The target is a flavodoxin-like domain-containing protein from Aliidiomarina, and the sequence used here may be a single domain of it.

Target sequence: MVIDILVGTTSGNTEFLADMLHEELKQRGHSVRFHDNPQLNDLPTNDGFWLICVATHGAGEVADSMLDLNDQLQQQQPSLKGVQGAILSVGDSSYDTFCQAGKDIEHVVVGLGVHLISPRFDIDMMTSSDPEQSAVNWLQSWASKLGS

The site combines a largely acidic helix face, an exposed phenylalanine and several neighboring loops. A helical minibinder of 63 residues is modelled against it.

Starting binder: SEEEKEKIRKLVKKELKRHRKFREVRDDPELLKAFTGGKYTKEEVREMFKEFMKFVRYYLGRY

Folding the sequences together gives this model.
């Protein structure tokens, strides 16, 4: 299956977590594309799988590397019917805006027709002892649902 | 301190560039050997980045 990993990161923690998922999906035999600054024009919008890995930055904003995609989705309003996806959300529970970017991007992509094959998974960097393993375990809980 | 955090942010930018290069080369044995100086396996390099990111989280407290 062709999978697009879409990264929204500021400090690199989310990019590293996404790379752990990248390697796991490649080991499972999928064709994986890694977007550290995703652009809508580079993505399939009629089929395929979007693995969104996004951090919340500032006052609840999408992290810097996903600002372009977020703006493009809102401006272009493409139909994403036929696209499947999953969302990994990274945040810090000491802030009122914990994982707000994940909630916001979920609302946008589901509103455009993406079918999420798993509930959004939130990683709290304040309390997680092994966020890398948590992300991999989450992936493993739904990866058997992916086609070849 | 704020001065220490700024030094760590600069180090993070440098290490992220190294990690992106690692992603480009890690599946080609000759390019990986050049990247590591022949000193480390792909798995060892991944563990080094994992430990570095643990250090970053401890000092910067985010993302």
């Amino acid at each position: 299956m062709v999978i697009d990993i879409l990264v929204g990161t500021t400090s690199g923690n989310t990019e590293f977590l996404a790379d752990m998922l990248h390697e796991e999906l490649k080991q499972r035999g999928h064709s994986v594309r890694f977007h550290d600054n995703p652009q809508l024009n580079d993505l399939p919008t009629n089929d395929g799988f979007w693995l969104i890995c996004v951090a919340t930055h500032g006052a609840g904003e999408v992290a810097d590397s996903m600002l372009d995609l977020n703006d493009q989705l809102q401006q272009q309003q493409p139909s994403l019917k036929g696209v499947q996806g999953a969302i990994l959300s990274v945040g810090d529970s000491s802030y009122d805006t914990f994982c707000q970017a994940g909630k916001d991007i979920e609302h946008v992509v589901v509103g455009l027709g993406v079918h999420l094959i798993s509930p959004r998974f939130d990683i709290d960097m304040m309390t997680s002892s092994d966020p890398e393993q948590s992300a991999v375990n989450w992936l493993q809980s739904w990866a058997s649902k992916l086609g070849s | 301190s704020e001065e220490e955090k700024e030094k760590i942010r600069k180090l993070v930018k440098k290490e992220l560039k190294r990690h992106r290069k690692f992603r480009e080369v890690r599946d080609d044995p000759e390019l990986l050997k050049a990247f590591t100086g022949g000193k480390y396996t792909k798995e060892e390099v991944r563990e080094m980045f994992k430990e570095f990111m643990k250090f970053v989280r401890y000092y910067l407290g985010r993302y």

All structures and binding effects described here are calculated, and none is measured.

At the start, Arg20, Arg23 and Arg26 on the binder's first helix form salt bridges with a patch made of target Glu15, Asp19, Glu23 and Asp36. The third helix covers target Asn13 and Phe16, and the tail reaches the loops. Each variant is compared with the parent, meaning the best design so far, and all substitutions are in the binder.

Arg57Lys, in the third helix, is predicted to be strongly deleterious. The arginine hydrogen-bonds to target Asn13, pairs with Glu132 and rests against Met125 and Pro131. With lysine, the binder cannot be placed reliably. Since the charge is preserved, the reach and multiple hydrogen-bond donors of the guanidinium group probably matter.

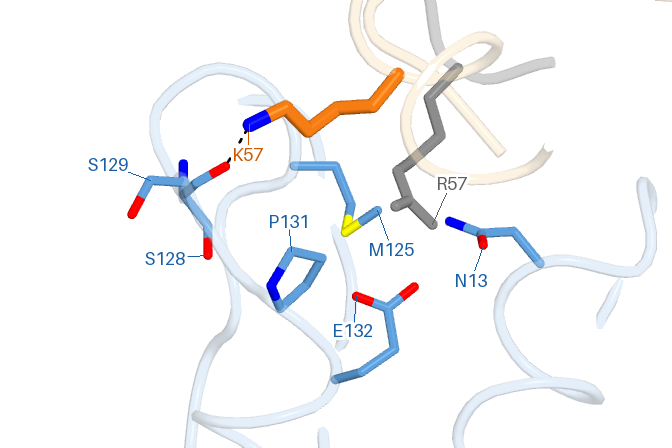
Arg57Lys near target Asn13, Met125, Pro131 and Glu132, with the old side chain gray, the new one orange and target residues blue. Throughout, dashed lines are the polar contacts of just the one model drawn; the discussion ignores those that don't recur across predictions.

Met53Phe has a large positive predicted effect and becomes the parent. Methionine at this third-helix position touches target Asn13 and Phe16. Phenylalanine keeps both contacts, adds target Gly12 and makes a backbone hydrogen bond to Asn13. The rigid ring may fit this surface better, although contacts are also gained and lost elsewhere.

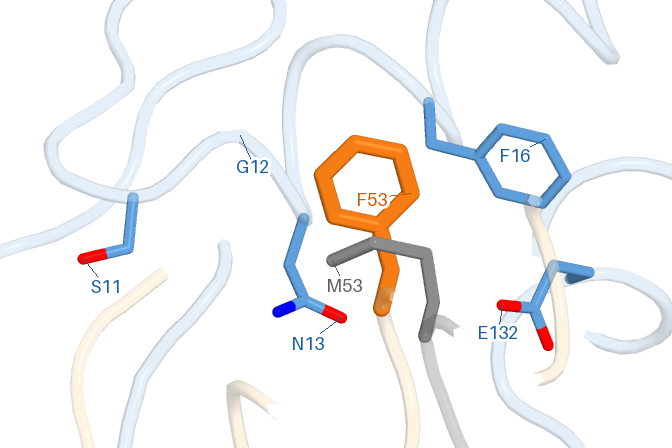
Met53Phe beside target Gly12, Asn13 and Phe16.

With Lys54Leu, predicted affinity falls. Neither residue makes a lasting contact with the target, so the effect is probably indirect: binder Arg57, one turn away, loses its interactions with target Asn13 and Glu132.

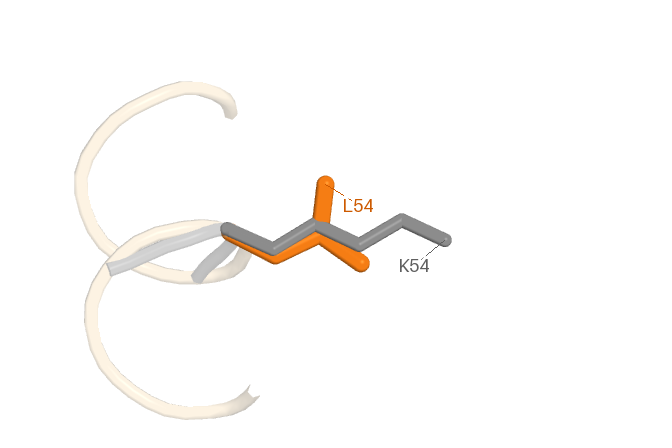
Lys54Leu, with no target residue near enough to draw.

His19Tyr, in the first helix, is predicted to be neutral, and the parent stays. Like histidine, tyrosine lies against target Phe16 and hydrogen-bonds to Asp19. It also reaches target Glu15, but losses elsewhere, including the salt bridge from binder Lys50 to target Asp130, may cancel that gain.

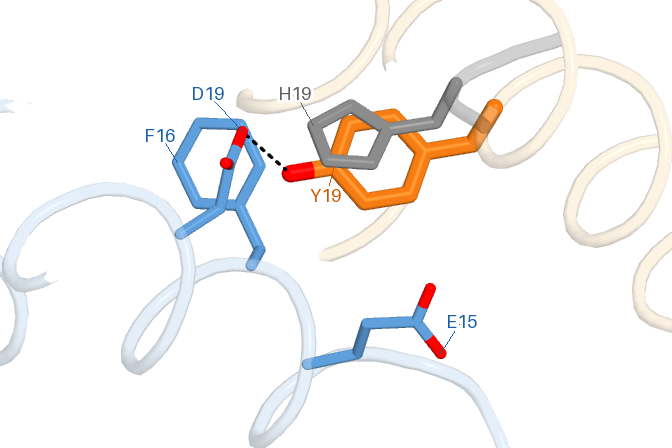
His19Tyr beside target Glu15, Phe16 and Asp19.

Arg26Pro is disfavored by the calculation. The arginine, at the end of the first helix, bridges target Asp19 and Glu23, whereas proline holds no steady contact. Losing these charge pairs is a likely cause, and proline may also distort the helix.

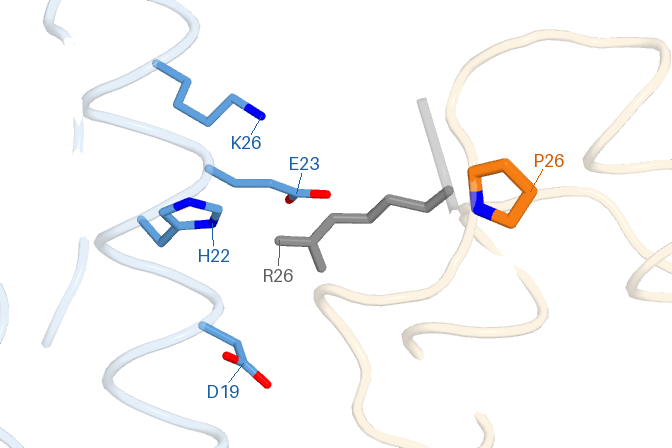
Arg26Pro with target Asp19, His22, Glu23 and Lys26.

For Val56Lys, the predicted effect is strongly negative. This third-helix valine only grazes target Ser11 and Asn13, yet the variant yields no dependable model of the complex. There may be too little room for a long, charged side chain.

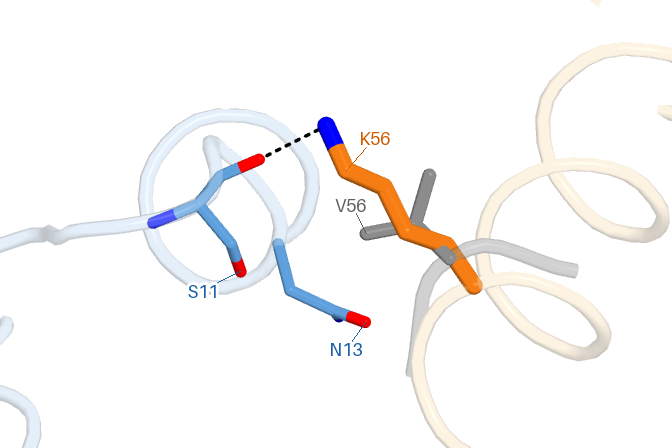
Val56Lys near target Ser11 and Asn13.

Phe53Gly makes predicted affinity fall sharply. The ring that covers target Gly12, Asn13 and Phe16 is gone, and the binder's placement becomes uncertain. Glycine offers no side chain for packing and tends to destabilize helices, and either could contribute.

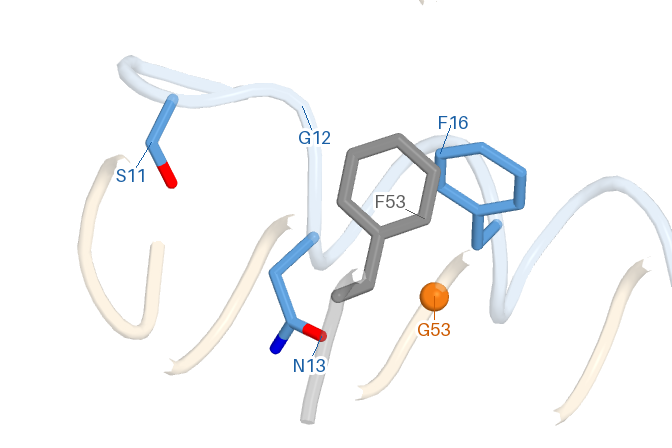
Phe53Gly with target Ser11, Gly12, Asn13 and Phe16.

Phe53Lys is strongly disfavored by the calculation. Again no well-defined complex emerges. Length alone apparently cannot replace the nonpolar contact with target Phe16, perhaps because burying a charge there is costly.

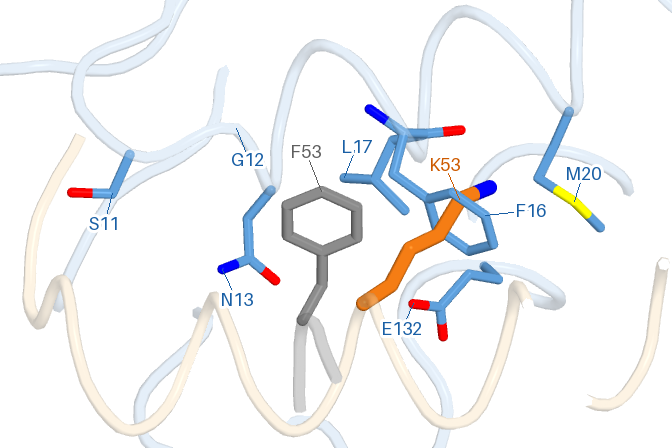
Phe53Lys laid onto the parent's pose, near target Gly12, Asn13, Phe16 and Leu17.

The Arg62Glu variant is predicted to bind more tightly and becomes the parent. In the binder's tail, arginine merely brushes the target around Thr10, Ser11 and His57. Glutamate forms a hydrogen bond to target Ser11, which plausibly anchors the tail.

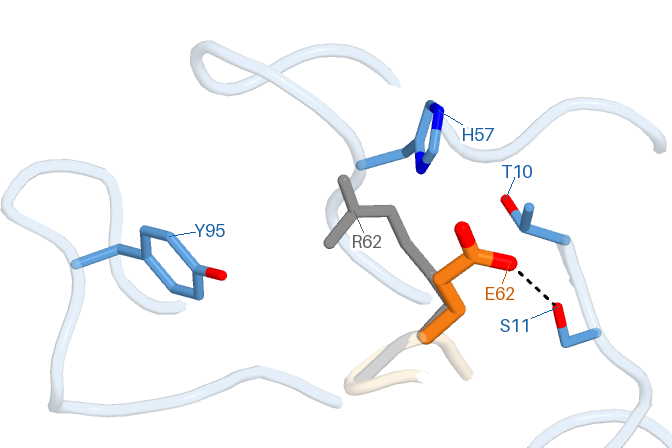
Arg62Glu among target Thr10, Ser11, His57 and Tyr95.

Arg57Leu has a large negative predicted effect. Leucine still touches target Met125 but gives up Asn13, Pro131 and the salt bridge to Glu132. Hydrophobic contact seems to be only part of what the arginine supplies.

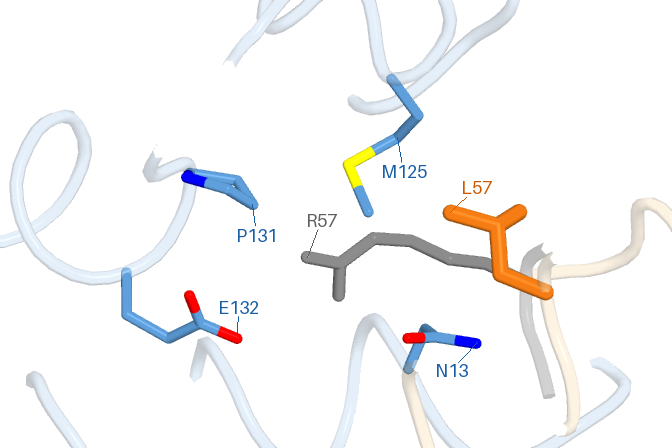
Arg57Leu with target Asn13, Met125, Pro131 and Glu132.

Tyr63Thr, at the binder's C-terminus, is predicted to be highly deleterious. In the current parent, tyrosine sits against target Asn13, Val90, Asp92 and Met125 and hydrogen-bonds to Asp92. Threonine retains the backbone hydrogen bonds to target Thr9, Asn13 and Thr14, but loses Asp92 and the packing against Asn13. This suggests that the long aromatic side chain and its hydroxyl add much to the backbone anchoring.

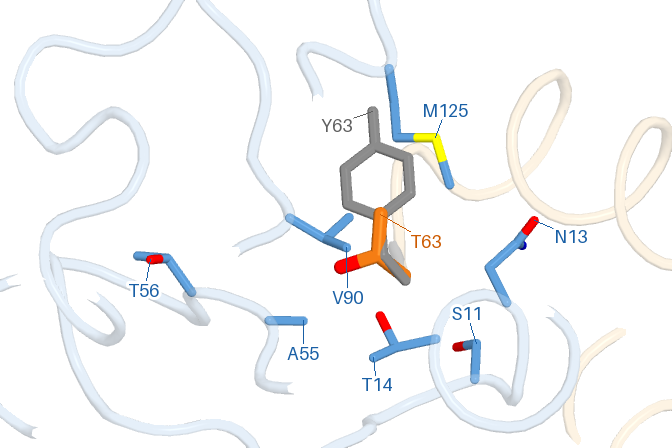
Tyr63Thr among target Asn13, Thr14, Val90 and Met125.

With Arg20Tyr, predicted affinity falls steeply. The arginine pairs with both Glu15 and Asp36 of the target, and the variant has no trustworthy bound arrangement. A neutral ring is presumably a poor partner for these carboxylates.

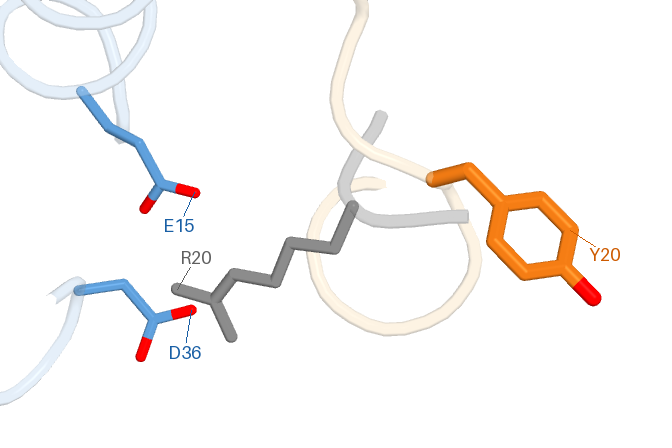
Arg20Tyr laid onto the parent's pose, beside target Glu15 and Asp36.

The Arg26Tyr variant is predicted to bind much more weakly. Tyrosine cannot reproduce the salt bridges to target Asp19 and Glu23, and the calculation finds no convincing position for the binder. Proline's effect on the backbone is therefore unlikely to be the whole explanation at this position.

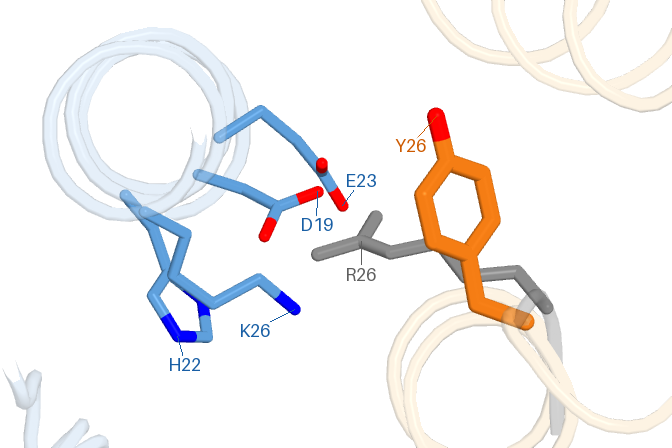
Arg26Tyr laid onto the parent's pose, near target Asp19, His22, Glu23 and Lys26.

Arg26Ile is heavily disfavored by the calculation. Isoleucine makes no persistent target contact, and binder His19 loses its hydrogen bond to target Asp19. All three replacements point to a need for positive charge here, although the contacts do not explain why proline costs least.

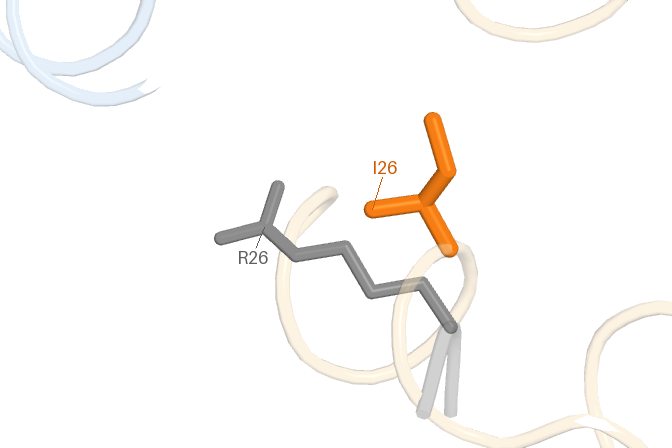
Arg26Ile, with the parent laid onto the new pose and no target residue near enough to draw.

For Arg57His, the predicted effect is large and negative. Histidine keeps target Met125 and finds a hydrogen bond to Asp92, but loses Asn13, Pro131 and Glu132. As with lysine and leucine, the likely problem is that it lacks arginine's combination of reach, charge and hydrogen bonding.

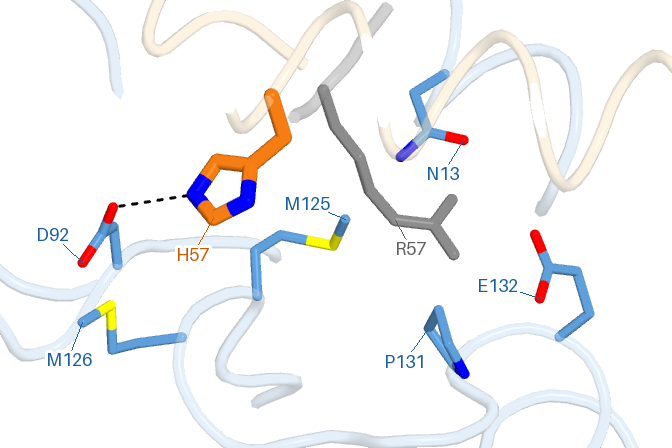
Arg57His with target Asn13, Asp92, Met125 and Glu132.

His19Leu is predicted to be beneficial and is carried forward. Leucine stays against target Phe16 and Asp19 without histidine's hydrogen bond. Meanwhile, binder Arg23 trades its salt bridge with target Asp36 for one with Asp19, binder Arg26 bonds to target His22, and binder Lys42 pairs with target Glu23. Unlike histidine or tyrosine, leucine may cover the target's ring while leaving its aspartate free for a charged partner.

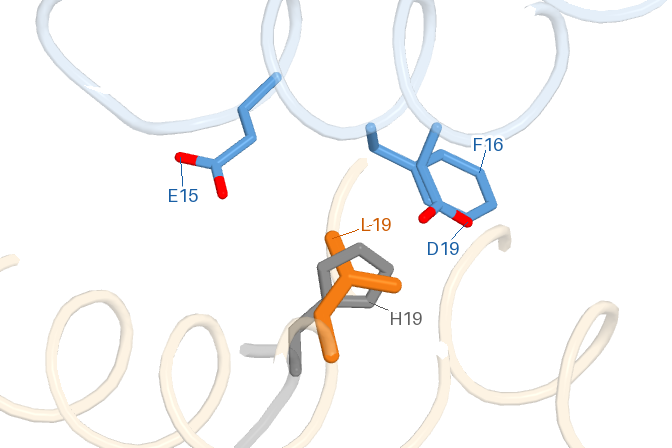
His19Leu beside target Glu15, Phe16 and Asp19.

Glu62Ser leaves predicted affinity about the same, so glutamate stays. Serine gives up the contact with target Thr10 but hydrogen-bonds to Ser11 through both side chain and backbone. Bonding to that residue appears more important than negative charge.

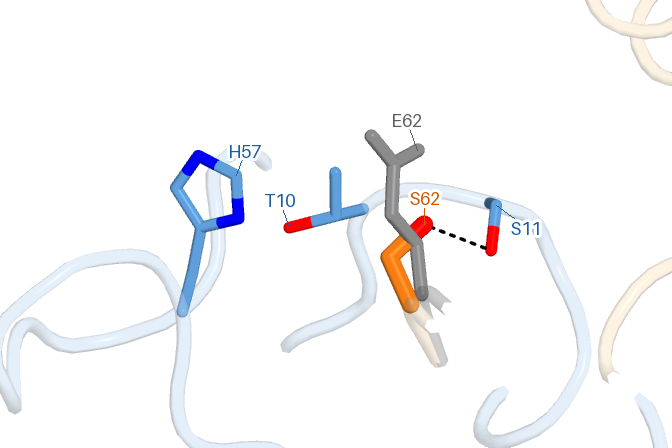
Glu62Ser near target Thr10, Ser11 and His57.

The Glu62Gly variant is predicted to bind more weakly. Glycine only skims the target and has no side chain to bond to its Ser11. The tail rearranges, with binder Tyr63 losing its backbone pairing with target Asn13 and Thr14 and bonding to Thr10 and Ser11 instead. Added flexibility may compound the loss.

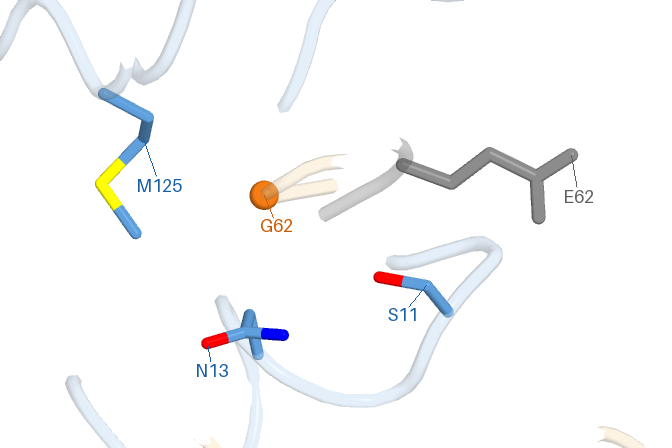
Glu62Gly, with the parent laid onto the new pose, near target Ser11, Asn13 and Met125.

Phe53Met is predicted to be neutral, and phenylalanine is retained. Methionine now makes the same contacts with target Gly12, Asn13 and Phe16, including the backbone hydrogen bond it lacks in the starting design. The large earlier advantage of the ring thus seems to depend on context, perhaps because the substitutions at binder positions 19 and 62 now help hold the same fit.

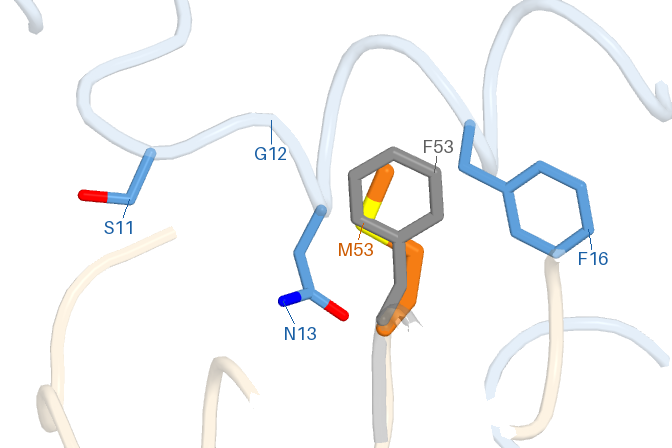
Phe53Met beside target Ser11, Gly12, Asn13 and Phe16.

The best design overall is His19Leu/Met53Phe/Arg62Glu. It is strongly favored over the start by the calculation, and its interface is modelled with confidence.

Final binder: SEEEKEKIRKLVKKELKRLRKFREVRDDPELLKAFTGGKYTKEEVREMFKEFFKFVRYYLGEY

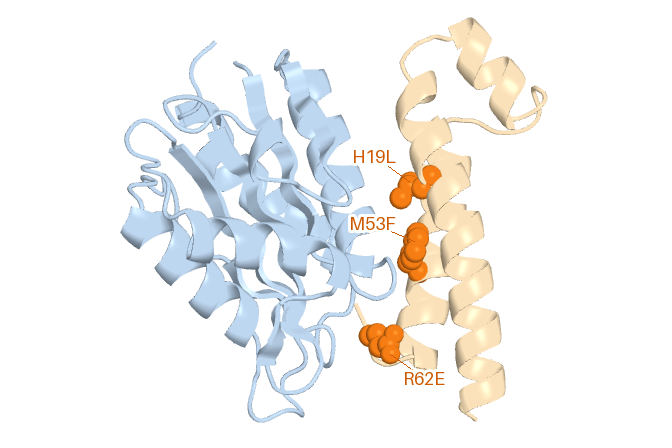
The final complex, with the target pale blue, the binder pale orange and the His19Leu/Met53Phe/Arg62Glu side chains as orange spheres.

Against this target, the predictions favor a nonpolar center flanked by specific polar contacts. At the center, binder position 53 takes phenylalanine, or methionine in the final context, over target Gly12, Asn13 and Phe16, with leucine at binder position 19 alongside. On one flank, binder Arg20 and Arg26 meet the acidic patch. On the other, binder Arg57 links target Asn13 and Glu132. The tail does best with glutamate or serine at position 62 to hydrogen-bond to target Ser11, and with Tyr63 to reach target Asp92.

The predictions disfavor replacing those arginines, even with lysine at position 57, and shortening the terminal tyrosine to threonine. They also argue against lysine at binder positions 53 or 56, glycine at 53 or 62, and leucine at 54, even though that position makes no steady contact with the target.